User: The target is a DUF503 domain-containing protein from Chloroflexota: MHIGACTLTLNIHSSRSLKDKRQILRSITDRLKHRFNVSVSEVDNNNSWTTATLGIVCVSNDKQFTNELISRAINFVNSDRLPIEILDTSTDIISGSN

The starting binder is a nanobody: EVQLVESGGGVVQPGGSLRLSCAASGSTVSDNFMAWYRQAPGKQRELVALILSSGYTDSADSVKGRFTISRVNAKDTVYLQMNSLRPEDTALYYCYMINLRSRDLGKYWGQGTLVTVSS

In silico complex, binder last:
């Protein structure tokens, strides 16, 4: 099995408060969890109303398919109906075994 | 700081059962990627079972149908129920976390708990 890990830094330019940001992020993370077999959470220590970082982990038996799952999750966030922009991504593939 | 403490290892006869526990502190099991790995003497460490924050679980083919991963979020604890144990399951079992709440996606290992399956 292979583990794909990534972080996404988002601009949520429609957000007008920390409460708005949290509601938008909860919607995004809940949809990610239901649509994909992923672990997803907001990274702590962000005081901005409009920026956030999500950590995402997925798994599969195929390294190439693991990369595809990460790409599908990123594309889903980028194609979301909410006015959200991906500012930065960082990805890594972690082998569970050889 | 994240710490993982495994327990529940021991000596058991073939066909027996054990339940391993991994208590997490410094982060929560519900938000994170959690897994069990094992390493037999002279072998590479291998992924045994995993649980995602969504509740999705999977296990290696060699243990599928025999080992079950679970968690209890209120206790910040992950379990590995091991049934129908075989001598080839003898290994040091490690808890593993990827901390999704840190920007660097910190990776943490427990100290391990030894499982010995022998007659």
């Amino acid at each position: 099995m292979h583990i794909g890990a990534c972080t996404l830094t988002l601009n949520i330019h429609s957000s007008r408060s920390l409460k708005d940001k949290r509601q938008i992020l909860r919607s995004i993370t809940d949809r990610l969890k239901h649509r994909f077999n992923v672990s997803v959470s907001e990274v702590d220590n962000n005081n901005s109303w409009t920026t956030a970082t999500l950590g995402i982990v997925c798994v599969s038996n195929d390294k190439q398919f693991t990369n595809e799952l990460i790409s599908r999750a990123i594309n889903f966030v980028n194609s979301d109906r909410l006015p959200i922009e991906i500012l930065d991504t960082s990805t890594d593939i972690i082998s569970g075994s050889n | 700081e994240v710490q993982l403490v495994e327990s529940g290892g021991g000596v058991v006869q073939p066909g027996g059962s054990l339940r391993l526990s991994c208590a997490a502190s410094g982060s929560t099991v519900s938000d994170n990627f959690m897994a069990w790995y094992r390493q037999a003497p002279g072998k590479q460490r291998e992924l045994v079972a995993l649980i995602l924050s969504s509740g999705y679980t999977d296990s290696a083919d060699s243990v599928k149908g025999r080992f079950t991963i679970s968690r209890v979020n209120a206790k910040d604890t992950v379990y590995l129920q091991m049934n129908s144990l075989r001598p080839e399951d003898t290994a040091l079992y490690y808890c593993y976390m990827i901390n999704l709440r840190s920007r660097d996606l910190g990776k943490y290992w427990g100290q391990g708990t030894l499982v010995t399956v022998s007659s």

Where does it sit?

Model: It covers the target's strands, with hydrophobic Ile3, Val57 and Val59 flanked by polar Thr7, Ser39 and Asp92. All structures and binding effects here are predicted rather than measured. Numbering is sequential along each chain, not by an antibody scheme.

User: Binder Leu105, in CDR3, touches target Ala5, Cys6 and Thr7. Is weaker binding predicted with L105R?

Model: No, better binding is predicted, and this becomes the running best. Arginine keeps target Ala5, hydrogen-bonds to Thr7 and forms a salt bridge with Asp92, probably suiting this polar edge better.

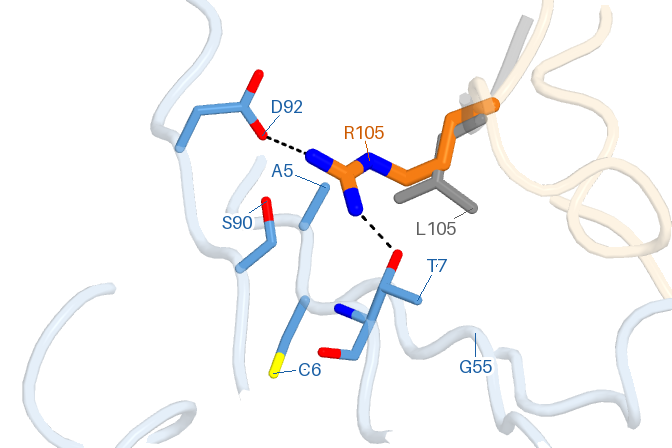
L105R, old side chain gray and new orange, with target Ala5, Thr7 and Asp92 in blue. Dashes in these pictures mark polar contacts in a single prediction; a bond that most other predictions lack is treated as absent in the text.

User: Binder Val29 has no steady contact, Asp31 grazes target Ser39 through Ser41, and binder Ser54 meets target Lys33 and Val38. Should I expect V29I+D31G+S54N to boost binding?

Model: No, expect little change, so the running best stays. Asn54 bonds to the backbone of target Lys33 and Phe36 instead of Val38, perhaps an even trade. The other two positions remain peripheral.

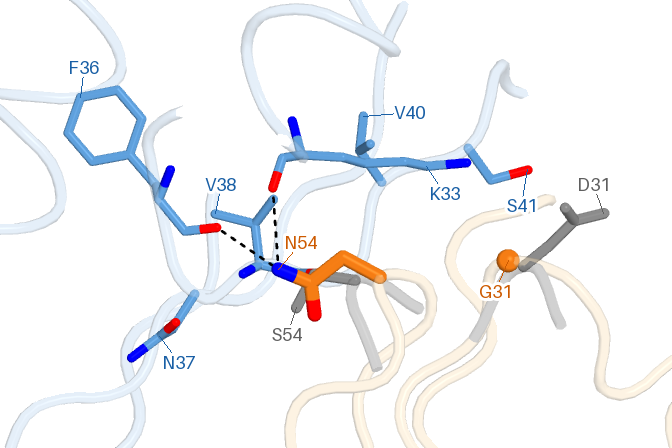
S54N and D31G with target Lys33, Phe36 and Ser41.

User: Binder Arg103 bonds to target Thr53, Arg105 to target Thr7 and Asp92, and Lys107 grazes target Ile94. Is binding gained or reduced with R103Y+R105L+K107R?

Model: Reduced, in the prediction. Tyr103 lies against target Val43 and Thr53, Leu105 resumes its original contacts, and Arg107 pairs with target Asp92. These apparently cannot replace the lost hydrogen bonds.

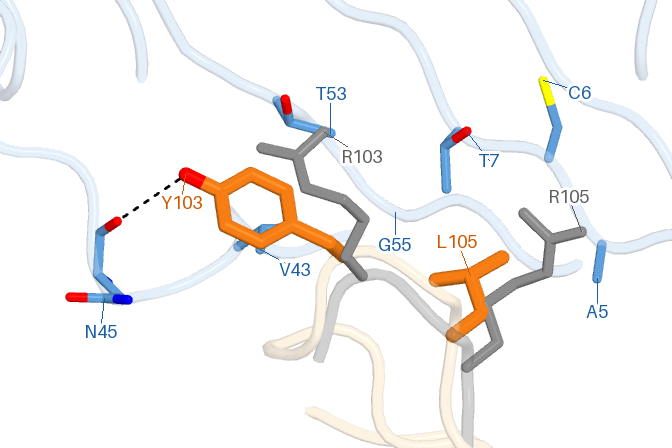
R105L and R103Y with target Thr7, Val43 and Thr53.

User: Binder Phe33, in CDR1, rests on target Ile3, Val57 and Val59. Would F33Y be expected to weaken binding?

Model: Yes, far weaker binding is expected, with no reliable placement of the binder. The added hydroxyl may be costly to bury in this hydrophobic patch.

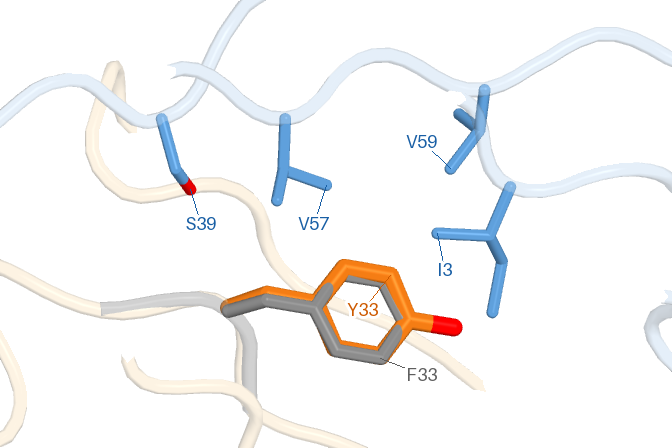
F33Y on the earlier pose, with target Ile3, Val57 and Val59.

User: Binder Tyr56 touches target Asn37, and Leu100 touches target Ser39, Val40, Gly55 and Val57. Should I expect a boost from changing both alongside Phe33, in F33Y+Y56F+L100V?

Model: No, expect a steep decline and an uncertain pose. F33Y alone does likewise, so this says little about the other substitutions.

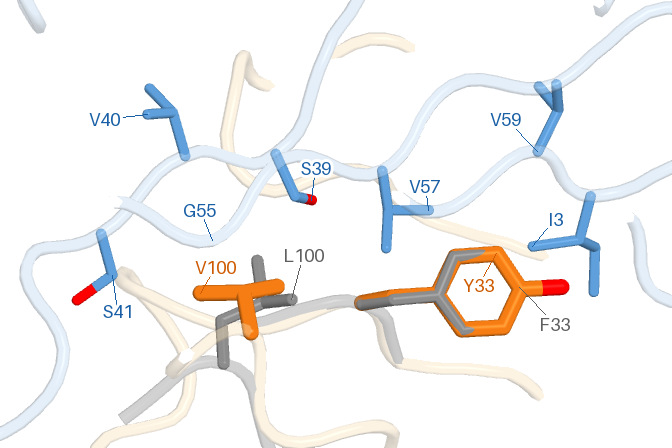
L100V and F33Y on the earlier pose, with target Ile3, Ser39 and Val57.

User: Binder Arg101 forms a salt bridge and backbone bond with target Asp44, while Ser102 skims target Val43. Is binding gained or reduced with R101L+S102R?

Model: Predicted binding is reduced. The backbone bond survives, but the salt bridge goes, a plausible cause. Arg102 still only skims target Val43.

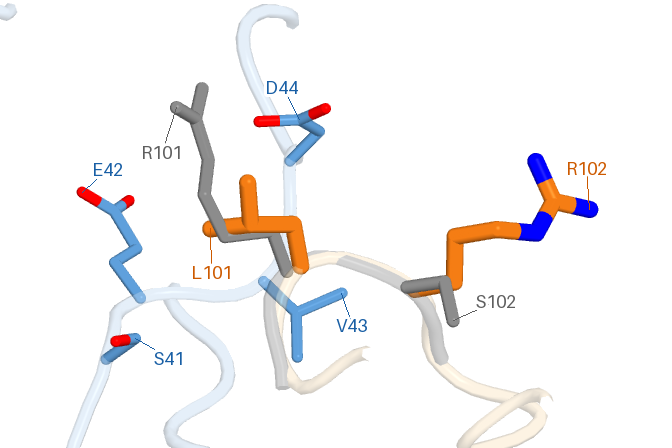
R101L and S102R with target Val43 and Asp44.

User: Binder Leu50 touches target Met1 and Val59, Tyr56 meets target Asn37, and Leu100 lies by target Gly55 and Val57. Would weaker binding be expected with L50I+Y56N+L100Y?

Model: Yes, much weaker binding is predicted, with no dependable pose. Tyr100 may crowd the strands, though this step cannot separate the substitutions.

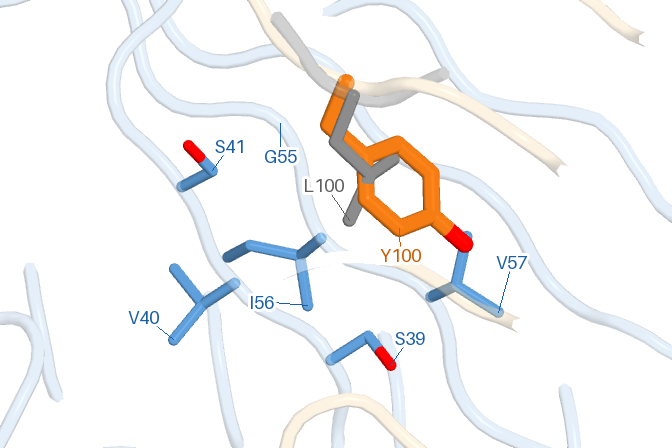
L100Y on the earlier pose, with target Ser39, Gly55 and Val57.

User: Binder Ser54, in CDR2, touches target Lys33 and bonds to the backbone of target Val38. Should I expect S54E to boost binding?

Model: No, expect a decline. Glutamate gains a salt bridge with target Lys33, but binder positions 53 and 54 lose their bonds to target Val38, which may matter more.

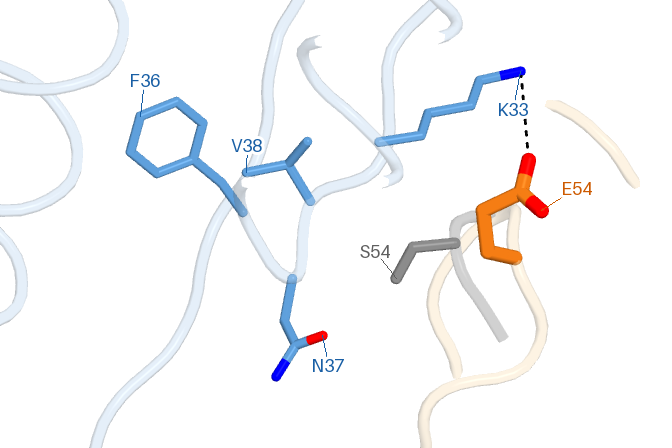
S54E with target Lys33 and Val38.

User: Binder Ser53 hydrogen-bonds to target Val38, Ser39 and Val40. Is binding gained or reduced with S53A?

Model: Reduced, as modelled. Alanine keeps its backbone bond and contact with target Ser39, but probably offers too little packing to repay the hydroxyl's lost bonds.

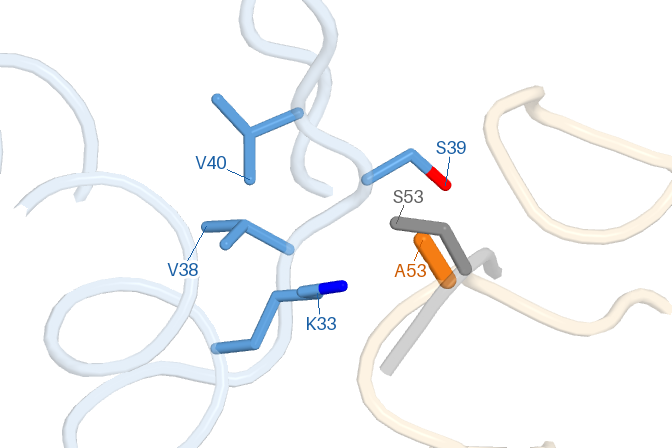
S53A with target Val38, Ser39 and Val40.

User: Binder Phe33 covers target Ile3, Val57 and Val59. Is the F33H variant predicted to bind less well than the running best?

Model: Yes, far weaker binding is predicted, and no trustworthy pose emerges. As with tyrosine, a more polar ring seems ill suited to this patch.

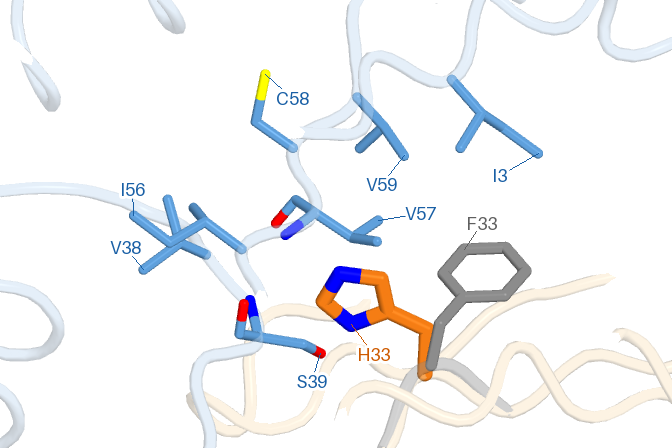
F33H on the earlier pose, with target Ile3, Val57 and Val59.

User: Binder Tyr56 touches target Asn37, Ile98 touches target Ile3, and Gly106 has no steady partner. Should I expect Y56W+I98L+G106P to boost binding?

Model: Yes, a boost is expected, and all three carry forward. Trp56 keeps target Asn37 and reaches Val59, Leu98 makes only glancing contacts, and Pro106 has no steady ones. Broader hydrophobic coverage or a stiffer CDR3 could contribute, but neither is isolated.

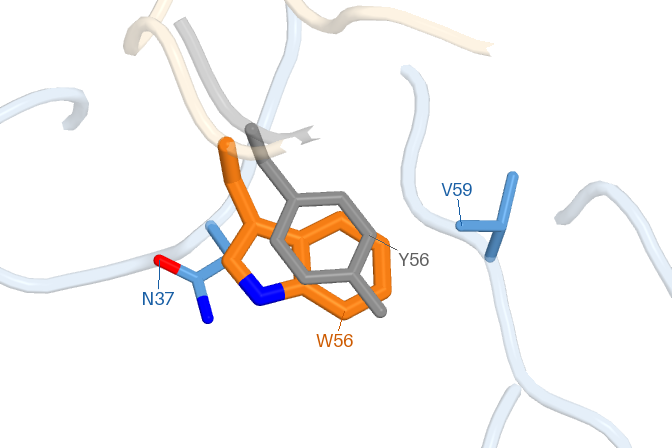
Y56W with target Asn37 and Val59.

User: Binder Phe33 covers the hydrophobic patch, Leu52 meets target Asn37 and Val38, and Ser54 meets target Lys33 and Val38. Is binding gained or reduced with F33L+L52I+S54Y?

Model: Predicted binding is greatly reduced, and the pose shifts. Leu33 loses target Val59, Ile52 moves to target Ser39, and Tyr54 spreads toward target Ser41. Together they probably disturb the central fit.

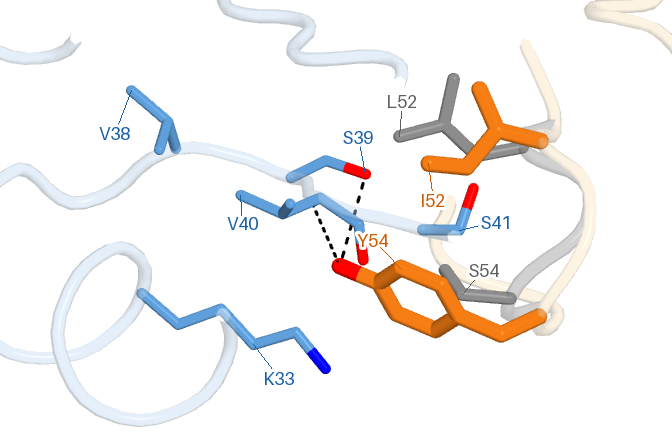
S54Y and L52I, the old binder laid onto the new pose, with target Lys33, Ser39 and Ser41.

User: Binder Leu50 touches target Met1 and Val59, and Leu100 touches target Ser39, Val40 and Val57. Would weaker binding be expected with L50G+L100I?

Model: No, better binding is expected, and both are kept. Gly50 hardly reaches target Met1, while Ile100 adds target Ser41 and Gly55. Binder Leu47 gains target Ile3, and Arg45 bonds to target Ser97. Freed space, a better-fitting branch, or both may seat the nanobody more closely.

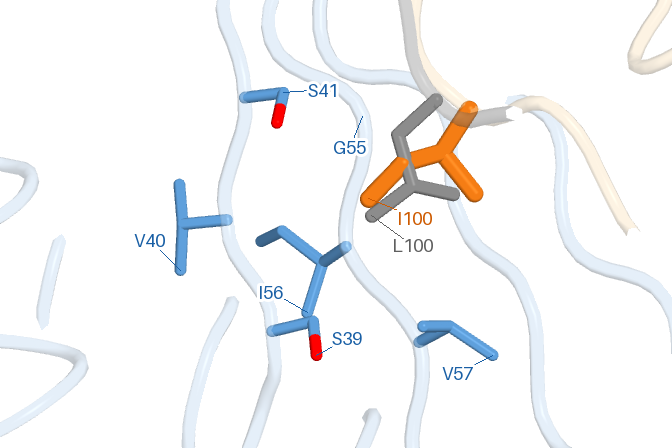
L100I with target Ser41, Gly55 and Val57.

User: Binder Asp58 leans on target Met1. Should I expect D58G to boost binding?

Model: No, expect a decline. Glycine scarcely touches target Met1, and framework bonds to target Asn61 and Ser97 disappear, suggesting that aspartate steadies this flank.

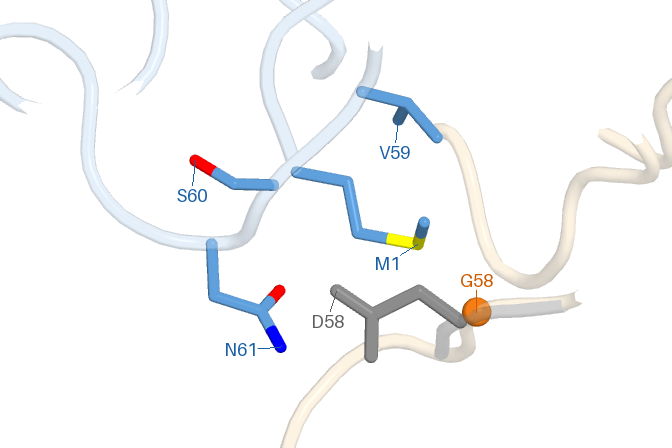
D58G with target Met1 and Asn61.

User: Binder Arg105 now touches target Ala5 and bonds to Thr7. Is binding gained or reduced with R105L?

Model: A reduction is predicted. Leucine touches target Thr7 without the hydrogen bond, again suggesting that this edge prefers a polar partner.

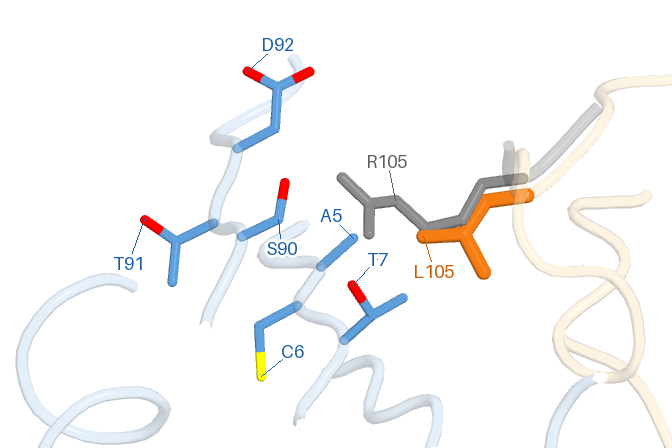
R105L with target Ala5, Thr7 and Asp92.

User: Binder Leu52 lies against target Asn37, Val38 and Val57. Would L52N be expected to weaken binding?

Model: Yes, a large loss is predicted. Asparagine bonds to the backbone of target Asn37 and touches Val38 and Ser39, but leaves Val57. Hydrophobic contact seems worth more here than the new bond.

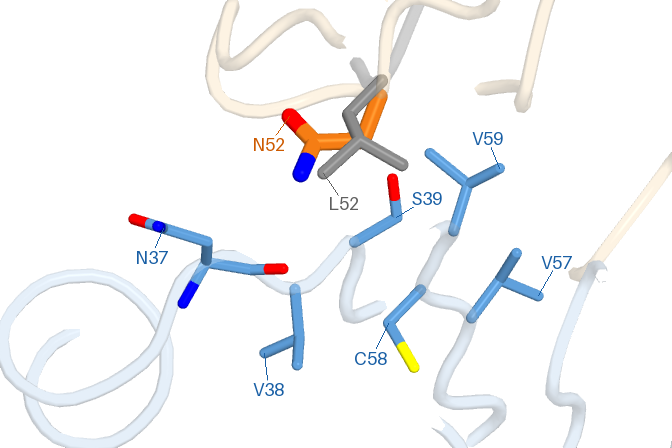
L52N with target Asn37, Ser39 and Val57.

User: Binder Ser53 now bonds to target Ser39 through both backbone and side chain. Should I expect S53L to boost binding?

Model: Yes, a boost is predicted, and this becomes the running best. Leucine keeps the backbone bond and rests against target Ser39, while binder Leu52 gains target Cys58 and Ser54 bonds to target Ser39. Unlike alanine, leucine may be large enough to compensate for the hydroxyl, though its surroundings also differ by now.

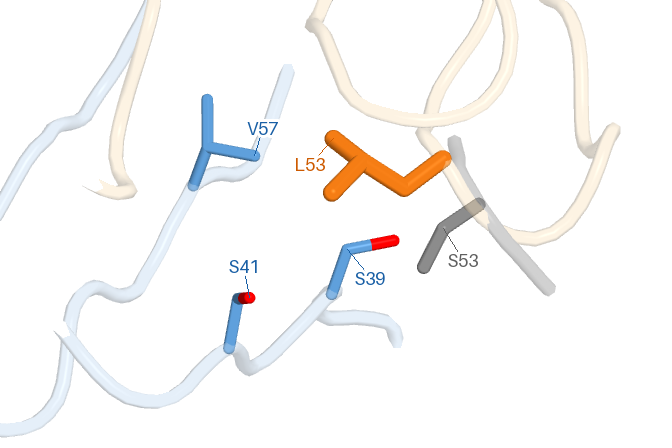
S53L with target Ser39, Ser41 and Val57.

User: Binder Gly50 grazes target Met1, Asp58 rests on it, and Ile100 touches target Ser41 and Gly55 through Val57. Is binding gained or reduced with G50L+D58F+I100K?

Model: Sharply reduced, by prediction, with no reliable pose to explain it. Burying lysine's charge or adding bulk near target Met1 could be responsible.

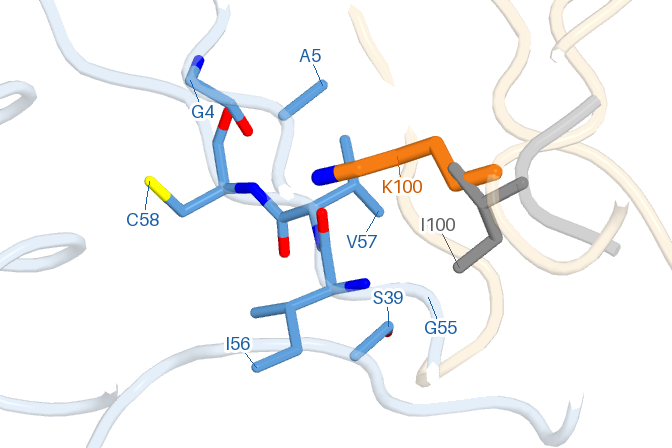
I100K on the earlier pose, with target Gly55, Ile56 and Val57.

User: Binder Asp58 touches target Met1, Arg101 meets target Ser41 and Asp44, and Lys107 brushes target Ile94. Is weaker binding predicted with D58Y+R101S+K107M?

Model: Yes, far weaker binding is predicted, and the placement is unresolved. Crowding at binder position 58 or lost positive charge might contribute.

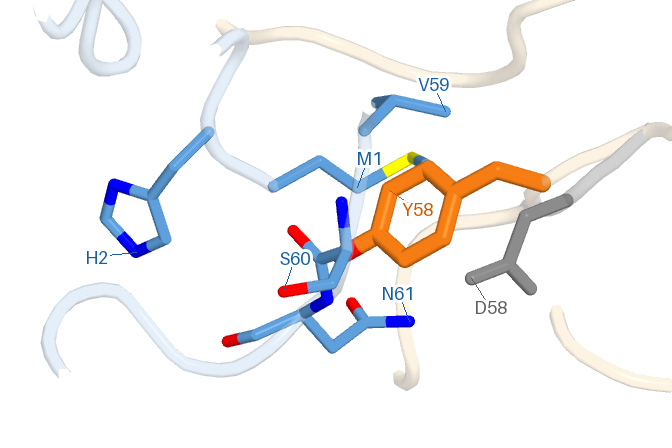
D58Y on the earlier pose, with target Met1, Val59 and Asn61.

User: Which design is best overall?

Model: The one carrying L50G+S53L+Y56W+I98L+L100I+L105R+G106P, predicted to bind far better than the start, with a confidently modelled interface: EVQLVESGGGVVQPGGSLRLSCAASGSTVSDNFMAWYRQAPGKQRELVAGILLSGWTDSADSVKGRFTISRVNAKDTVYLQMNSLRPEDTALYYCYMLNIRSRDRPKYWGQGTLVTVSS

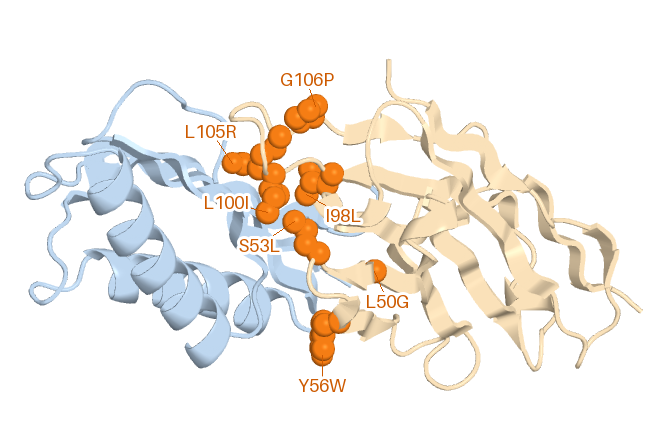
The final complex, target pale blue and binder pale orange, with side chains that differ from the start as orange spheres.

User: What does this target want from a binder?

Model: The predictions favor a hydrophobic center: binder Phe33 over target Ile3, Val57 and Val59, Leu52 against target Val57, and Leu53 against target Ser39. Binder Trp56, Ile100 and a small Gly50 accompany gains, though only in combinations.

At the rim, they favor binder Arg105 facing target Thr7 and Asp92, Asp58 beside target Met1 and, less certainly, Arg101 and Arg103 near target Asp44 and Thr53.

They disfavor more polar side chains at binder positions 33 and 52, alanine at 53, glutamate at 54 and glycine at 58. Aromatics at 58 and tyrosine or lysine at 100 are suspect, but never tested alone.